The target is a putative pre-16S rRNA nuclease from bacteria.

Target sequence: MQEQPRILALDVGTKTIGVAVSDPLGITAQAVETIRRQSVTQDLAQLQRLVQLYNPERFVVGYPLSMSGAPGPQAQFVETFVEHLRGLELPIDYIDERLTTKQAATALIATGMRRDKRKAVIDQQAAVLILQSYLDRRSRRQAAPDAHQEP

Starting binder sequence: SLREGRRVIAALLAPRVMRLYKHFSPALRRAFKRYLRERIRRYPKEAGYPARLLLMMSREDDAAR

Modelled complex:
Amino acid sequence: MQEQPRILALDVGTKTIGVAVSDPLGITAQAVETIRRQSVTQDLAQLQRLVQLYNPERFVVGYPLSMSGAPGPQAQFVETFVEHLRGLELPIDYIDERLTTKQAATALIATGMRRDKRKAVIDQQAAVLILQSYLDRRSRRQAAPDAHQEP
Amino acid sequence: SLREGRRVIAALLAPRVMRLYKHFSPALRRAFKRYLRERIRRYPKEAGYPARLLLMMSREDDAAR
């Protein structure tokens, strides 16, 4: 397995930015930290520090869609932050959070967890869920066709 | 609890990683486990997921013996 460039994923909120990073093989998403938002300038300085630490090839940002698939109520807020993020001169991809959020919710429901607790867990893990979704999608695009079917 | 919830999320994500890990050479398995241990050391508040992966990898390595 060849080493892969790192990827930083961001869960952009009004008060915090959750950060996750890919491993050097591009297989797993791991949490890094939660940035407490201060100002756009200070927030970007913190992200620049992480760029210097991990030397990532790109940012991946969760995009808030409604259940109908239209931009959700927070979409403009995220887009506004991303316009500032472009100043760090790395490619930025959006990732649809809905499938990963649904998968996480389904797993938590199976344990009998209450809805408010499920939401808290998902929000806390959002950056990791975002990045793992991106890595899984990339892995499928790179995988050989089903010609490797088992006997 | 929040701790229980994190375990559930880790259990959801870990099988995807393990499908790839099963095909790693012994040297790559050792290197990847070393990486995960360093993540736990550096980010102990986020240790649940890498710790679960290490447990699953230990069981996989024992089964290959």

All structures here are predicted, and each effect comes from comparing modelled interfaces, with nothing measured.

The first variant, E4H, underperforms the starting design in silico by a wide margin. Glu4, in the binder's first helix, only grazes the target's Met113, and with histidine there the complex has no reliably predicted arrangement. So marginal a contact does not explain the loss.

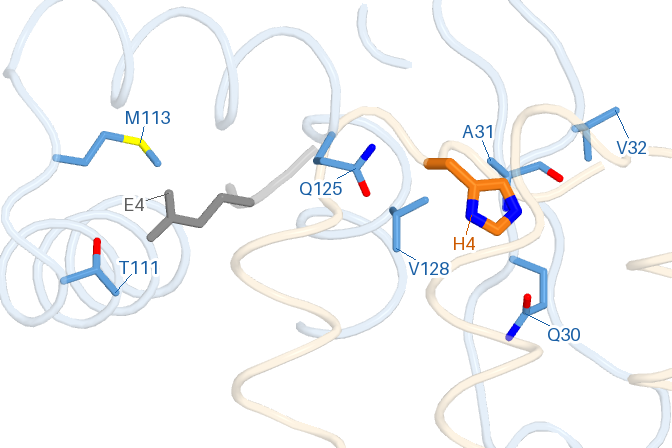
E4H overlaid on the earlier design's pose near target Thr111, Met113 and Gln125, with the old side chain gray, the new one orange and target residues blue. Only one of the repeated predictions is pictured each time, with dashes for its possible hydrogen bonds; a bond that most other predictions lack is treated as absent in the text.

Y49W, in the third helix, is computed to be strongly unfavorable. Binder Tyr49 lies at the fringe of target Thr28, Ala29 and Gln132, whereas the tryptophan variant cannot be placed with confidence. The larger ring may not fit, but that is a guess, and the starting design stays.

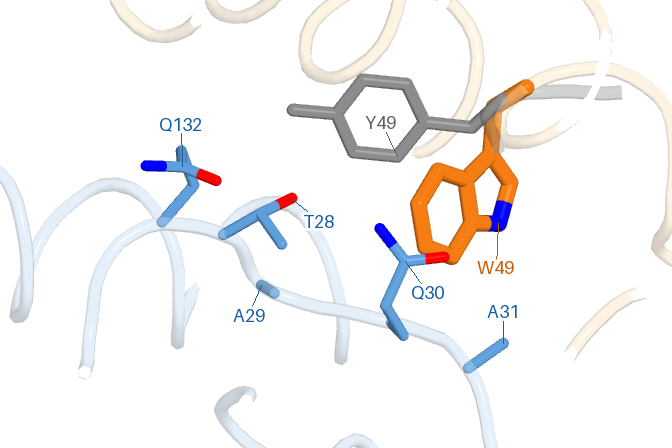
Y49W overlaid on the earlier design's pose, with target Thr28, Ala29 and Gln132.

Together, L20R and P50R far outperform the starting design in silico. In the first helix, Leu20 hardly reaches target Ile27, while Arg20 packs against Ile27 and Ser139 and hydrogen-bonds to Ser139 and the backbone of Gly26 and Ile27. In the third helix, Pro50 has no lasting contact, while Arg50 hydrogen-bonds to target Gln30. Arginine's reach and hydrogen-bond donors probably suit these polar partners, though this variant cannot divide the credit. Both substitutions are carried forward.

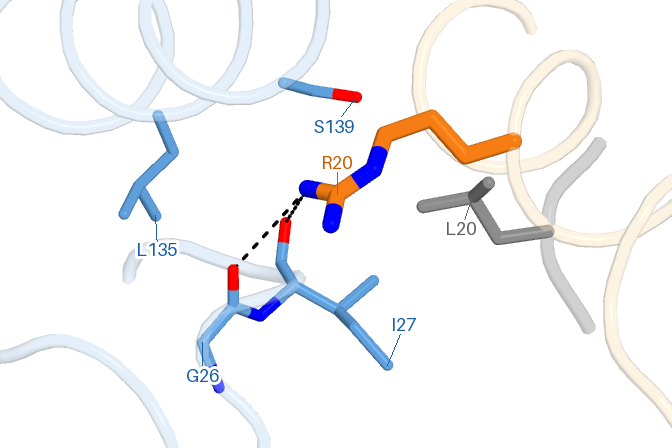
L20R with target Gly26, Ile27 and Ser139.

Pairing R6M with L12A in the first helix is computed to be highly unfavorable against the new best design. Met6 packs on target Gln125, which Arg6 only brushes, but Ala12 gives up the packing of Leu12 on target Gln103 and Ala104 and just skims Ala107. Lost hydrophobic bulk is a plausible cause, although neither substitution is tried alone.

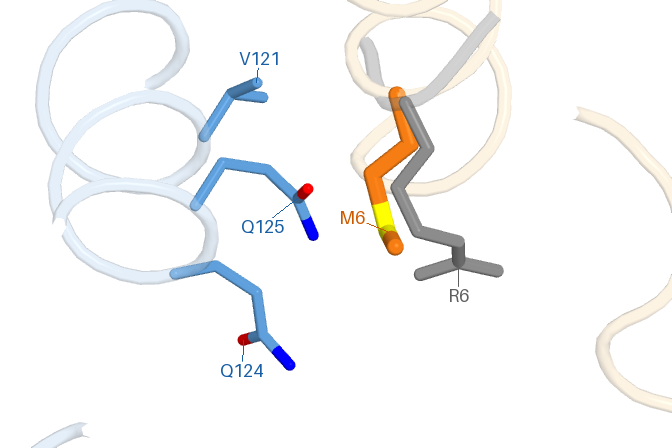
R6M with target Val121, Gln124 and Gln125.

With R16Q, the binder underperforms the best design so far in silico. Arg16, on the first helix, forms a salt bridge with target Asp136 and a hydrogen bond to Gln103. The shorter, neutral glutamine scarcely meets either, suggesting that length and positive charge matter here.

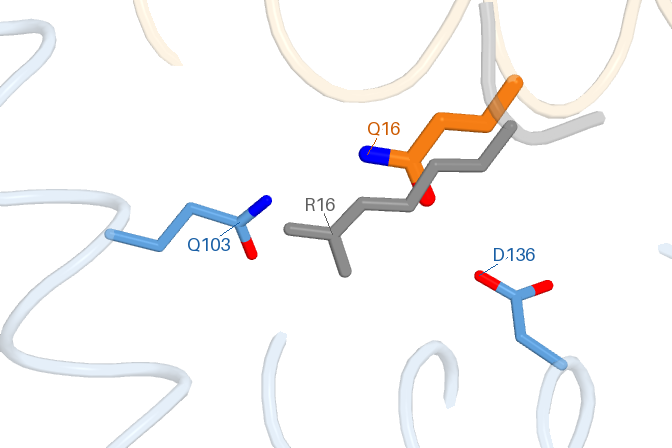
R16Q with target Gln103 and Asp136.

G5H is computed to be unfavorable. Gly5, in the first helix, sits close to target Leu108, Met113 and Val121, and His5 packs on Val121 and Gln124 and hydrogen-bonds to the latter. Binder Arg16, Arg20 and Tyr35 also gain polar contacts, while Phe32 leaves target Asp23. These mostly added contacts do not account for the result; perhaps glycine lets the helix settle more comfortably.

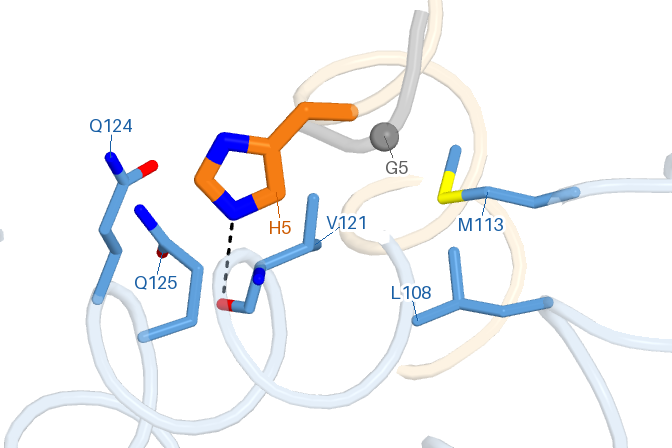
G5H with target Leu108, Met113, Val121 and Gln124.

The I9L variant underperforms in silico. Leu9 keeps the packing of Ile9 on target Ala104, Val121 and Gln125 and adds Leu108, while binder Arg6 picks up Gln124 and Gln125. No lost contact explains the drop, so the site may simply prefer isoleucine's branching.

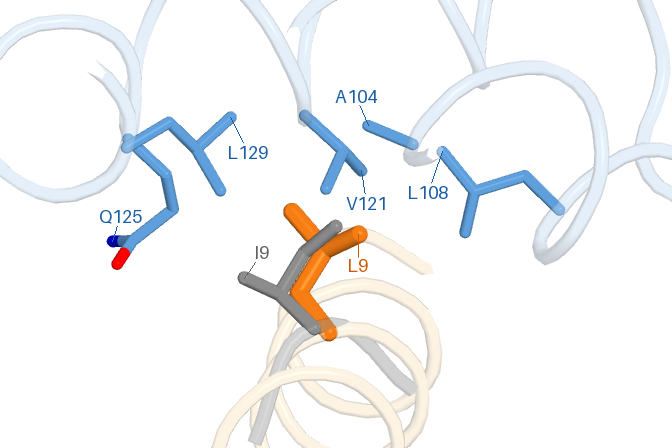
I9L with target Ala104, Leu108, Val121 and Gln125.

In the second helix, F32E is computed to be very unfavorable. Binder Phe32 covers target Asp23, Leu25, Ile27 and Thr28, whereas Glu32 abandons that loop and hydrogen-bonds to Gln30. A carboxylate is probably a poor match for two hydrophobic side chains with an aspartate beside them.

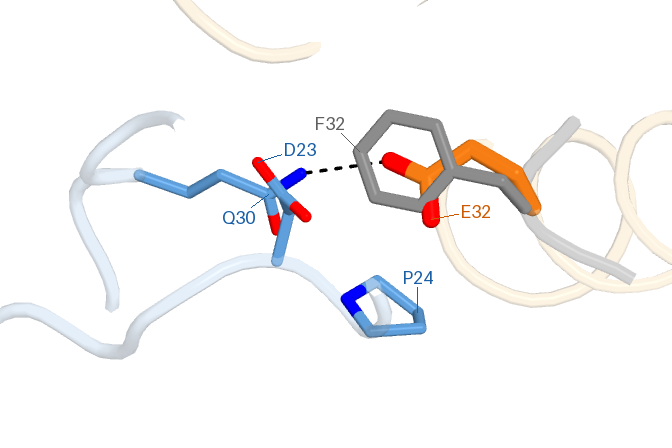
F32E, with the old binder overlaid on the new pose, near target Asp23, Pro24 and Gln30.

V8T is computed to be roughly neutral and is not kept. In the first helix, Thr8 packs on target Ala107, Leu108 and Thr111 just as Val8 does, though binder Phe32 slips off Asp23. Threonine has nearly the shape of valine, which may matter more here than the added hydroxyl.

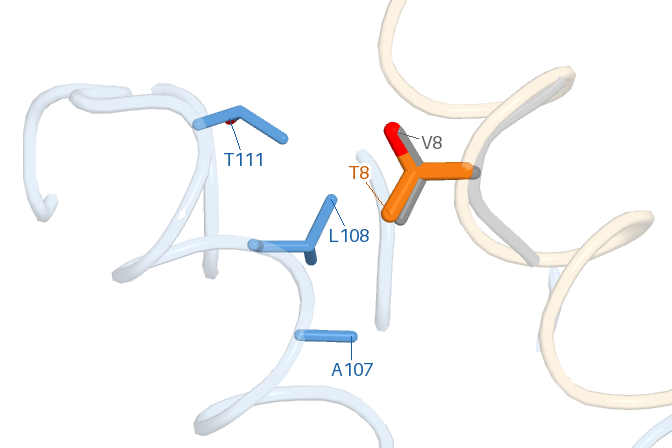
V8T with target Ala107, Leu108 and Thr111.

The F32L variant performs on a par with the best design so far in silico. Leu32 drops target Asp23 and Thr28 but holds Leu25 and Ile27, while binder Ile9 gains Leu129 and Tyr35 gains Gln30. Set beside the glutamate result, this suggests that the position needs a hydrophobic side chain, aromatic or not. Phe32 stays.

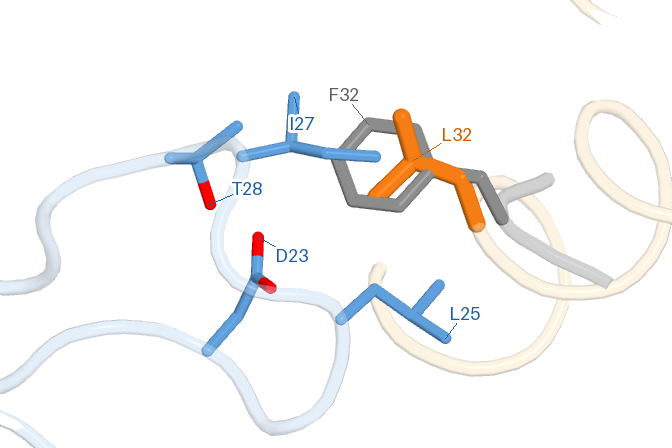
F32L with target Asp23, Leu25, Ile27 and Thr28.

R50P, which restores the original proline, is computed to be unfavorable. The hydrogen bond from Arg50 to target Gln30 disappears, and Pro50 only just reaches that residue, although binder Arg39 now packs on it. Since Arg20 is still present, this comparison shows that Arg50 makes its own contribution to the predicted interface.

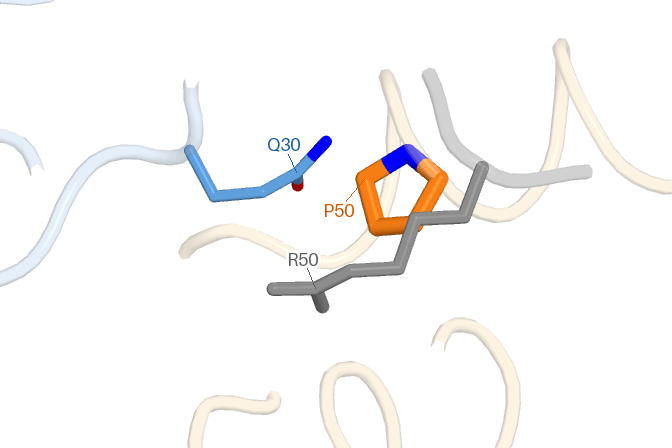
R50P with target Gln30.

K45G outperforms the best design so far in silico and is carried forward. Neither lysine nor glycine at this position, in the loop before the third helix, keeps any contact with the target. Elsewhere, binder Ile9 trades target Val121 for Leu129, Ala31 gains Leu25, and Phe32 loses Asp23. Arg39 takes over the hydrogen bond to Gln30 from Arg50, which now bonds to Gln132 and the backbone of Ala29. The effect is presumably indirect, with glycine's backbone freedom letting the helices reseat.

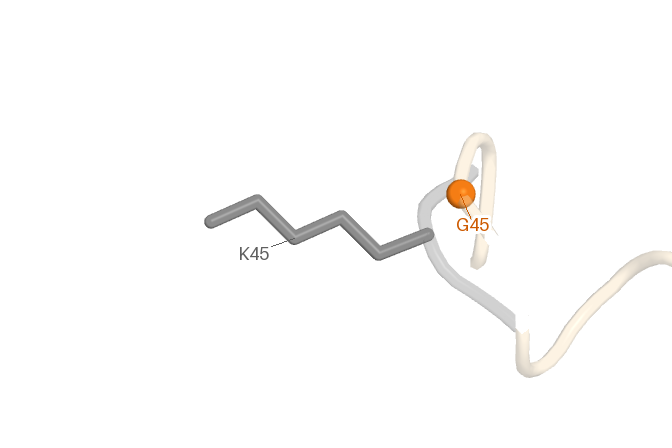
K45G, with no target residue near enough to be drawn.

Combining L13N and R20P makes the binder underperform badly in silico. Asn13 retains target Gln132 but loses the hydrophobic contact of Leu13 with Leu129. Pro20 forfeits the hold of Arg20 on Ile27 and Ser139, along with the salt bridge it now makes to Asp136, and proline may also distort the first helix. Binder Arg19 pairs with Asp136 instead but comes close to the like-charged target Arg140, and Leu2 releases Ala120 and Val121. Either substitution could be responsible.

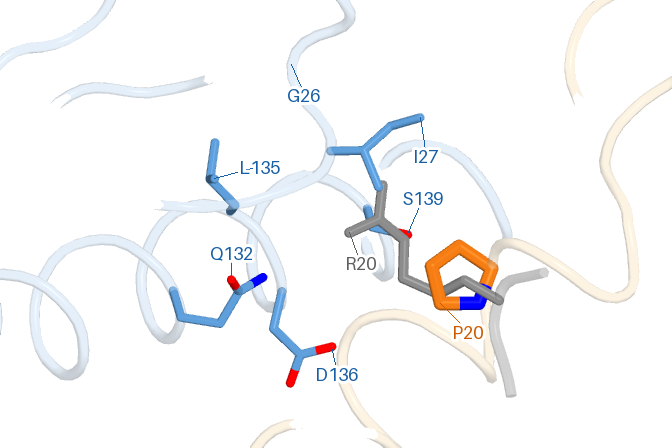
R20P with target Ile27, Asp136 and Ser139.

L28R with R50F is computed to be heavily unfavorable. In the second helix, Leu28 packs on target Met1, while Arg28 instead hydrogen-bonds to the backbone of Leu25. Phe50 rests on target Gln30 but cannot reproduce the hydrogen bonds of Arg50 to Ala29 and Gln132. Binder Ile9 also loses Leu108 and Leu129, and Ala31 loses Leu25. The cost may come from either position or both.

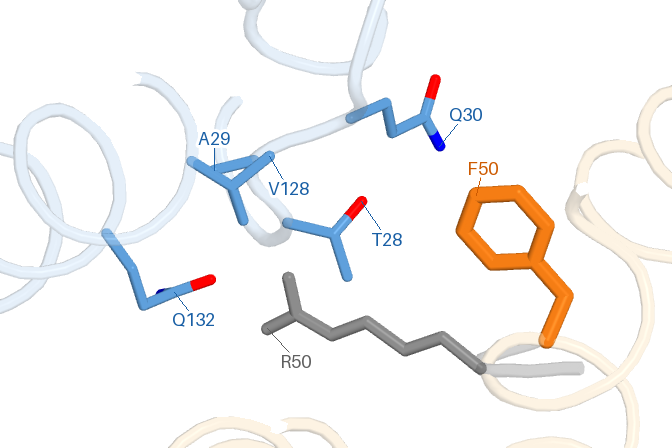
R50F with target Ala29, Gln30 and Gln132.

V17L makes little difference in silico. On the first helix, Val17 packs on target Thr28 and Leu17 on the neighboring Ile27. One modest nonpolar contact seems to replace another, and valine is retained.

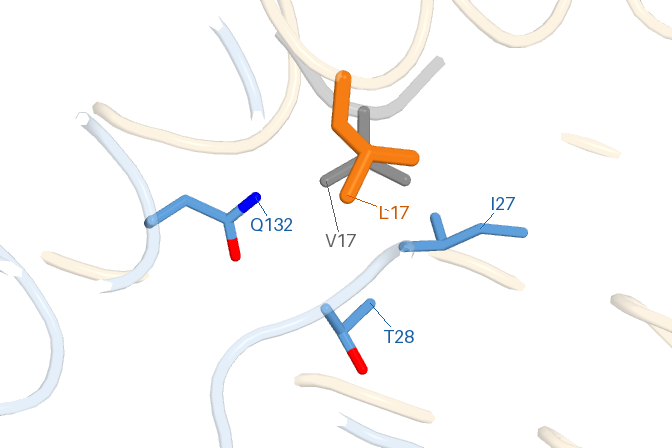
V17L with target Ile27 and Thr28.

Y35H, in the second helix, is computed to have about no net effect. Tyr35 lies against target Asp23 and Pro24, while His35 keeps Asp23 and exchanges Pro24 for a hydrogen bond to Gln30. The new bond may offset the smaller ring's reduced packing. Tyr35 remains.

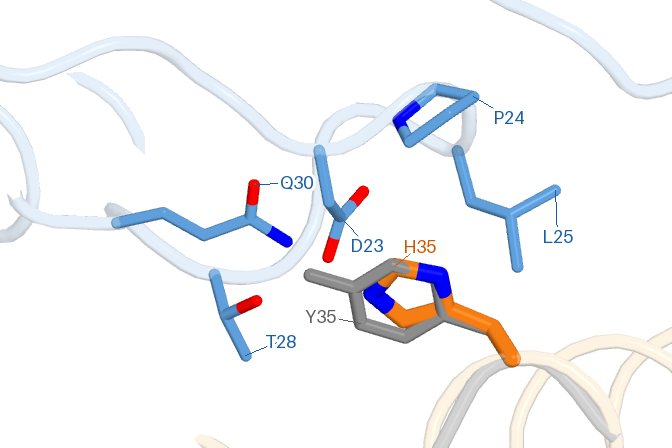
Y35H with target Asp23, Pro24 and Gln30.

The variant carrying R16Y and L54A underperforms sharply in silico. Tyr16 hydrogen-bonds to target Gln103 and packs on Asp136 but has no charge for a salt bridge, and binder Arg20 loses its bond to the Ile27 backbone. In the third helix, Ala54 gives up only the faint contact of Leu54 with target Thr28. The missing charge fits the R16Q result, but the alanine could also weaken the binder's own packing.

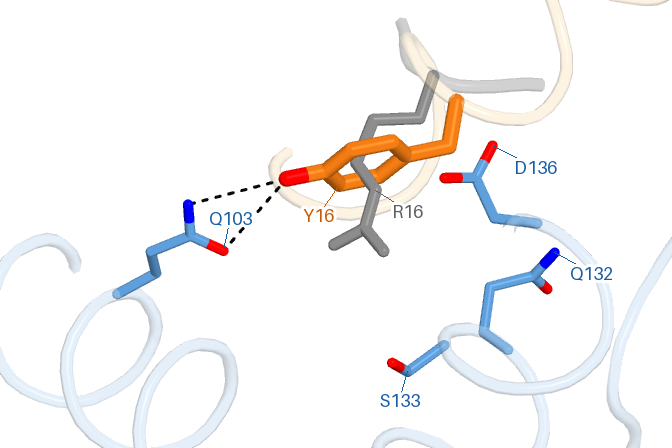
R16Y with target Gln103 and Asp136.

R50Y is computed to be unfavorable. Tyr50 packs on and hydrogen-bonds to target Gln30, in place of the bonds from Arg50 to Gln132 and the Ala29 backbone. Binder Ile9 shifts from Leu108 and Leu129 back to Val121, and Ala31 leaves Leu25. Taken with the proline and phenylalanine variants, this suggests that the site prefers a long, flexible, positively charged donor.

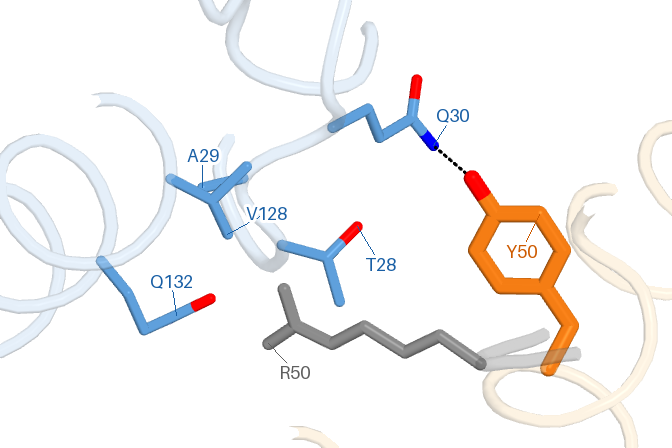
R50Y with target Ala29, Gln30 and Gln132.

The best design overall carries L20R, K45G and P50R. It far outperforms the starting design in silico, and its interface is predicted with confidence.

Final binder sequence: SLREGRRVIAALLAPRVMRRYKHFSPALRRAFKRYLRERIRRYPGEAGYRARLLLMMSREDDAAR

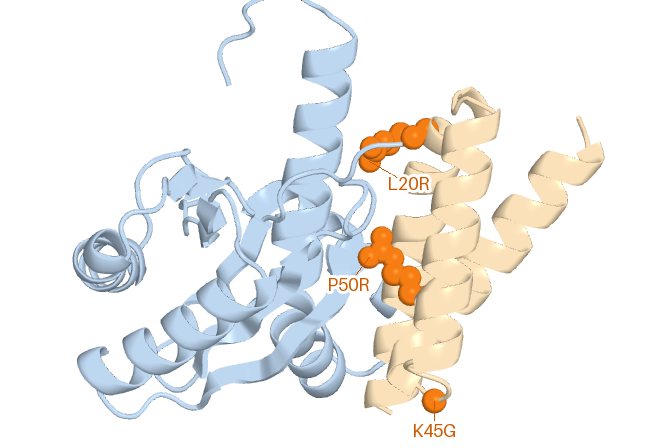
The whole final complex, with the target pale blue, the binder pale orange and the side chains that differ from the start as orange spheres.

For this target, the predictions favor hydrophobic packing on two surfaces, supported by arginines. On the target's helices, binder Leu2, Val8, Ile9, Leu12 and Leu13 cover a patch that includes Ala104, Ala107, Leu108, Val121 and Leu129. Position 8 accepts valine or threonine, while position 9 prefers isoleucine to leucine. On the target loop from Asp23 to Thr28, binder Val17, Phe24, Ala31, Phe32 and Tyr35 supply the packing. Leucine serves at 17 or 32, and histidine at 35.

Among the polar contacts, the best supported are binder Arg16, facing target Asp136, and Arg50, reaching Gln132 and the Ala29 backbone. Binder Arg20 also links Ile27, Asp136 and Ser139, though it is never changed alone, and Arg6 and Arg39 engage target Gln124 and Gln30, respectively. Away from the interface, glycine is favored over lysine at binder position 45.

The predictions argue against removing the charge at binder positions 16 or 50, placing an acid at 32, or introducing histidine at 4 or 5 or tryptophan at 49. Paired substitutions suggest, less firmly, keeping the leucines at 12, 13 and 28 and keeping proline out of position 20. Extra contacts alone are no guarantee of stronger predicted binding.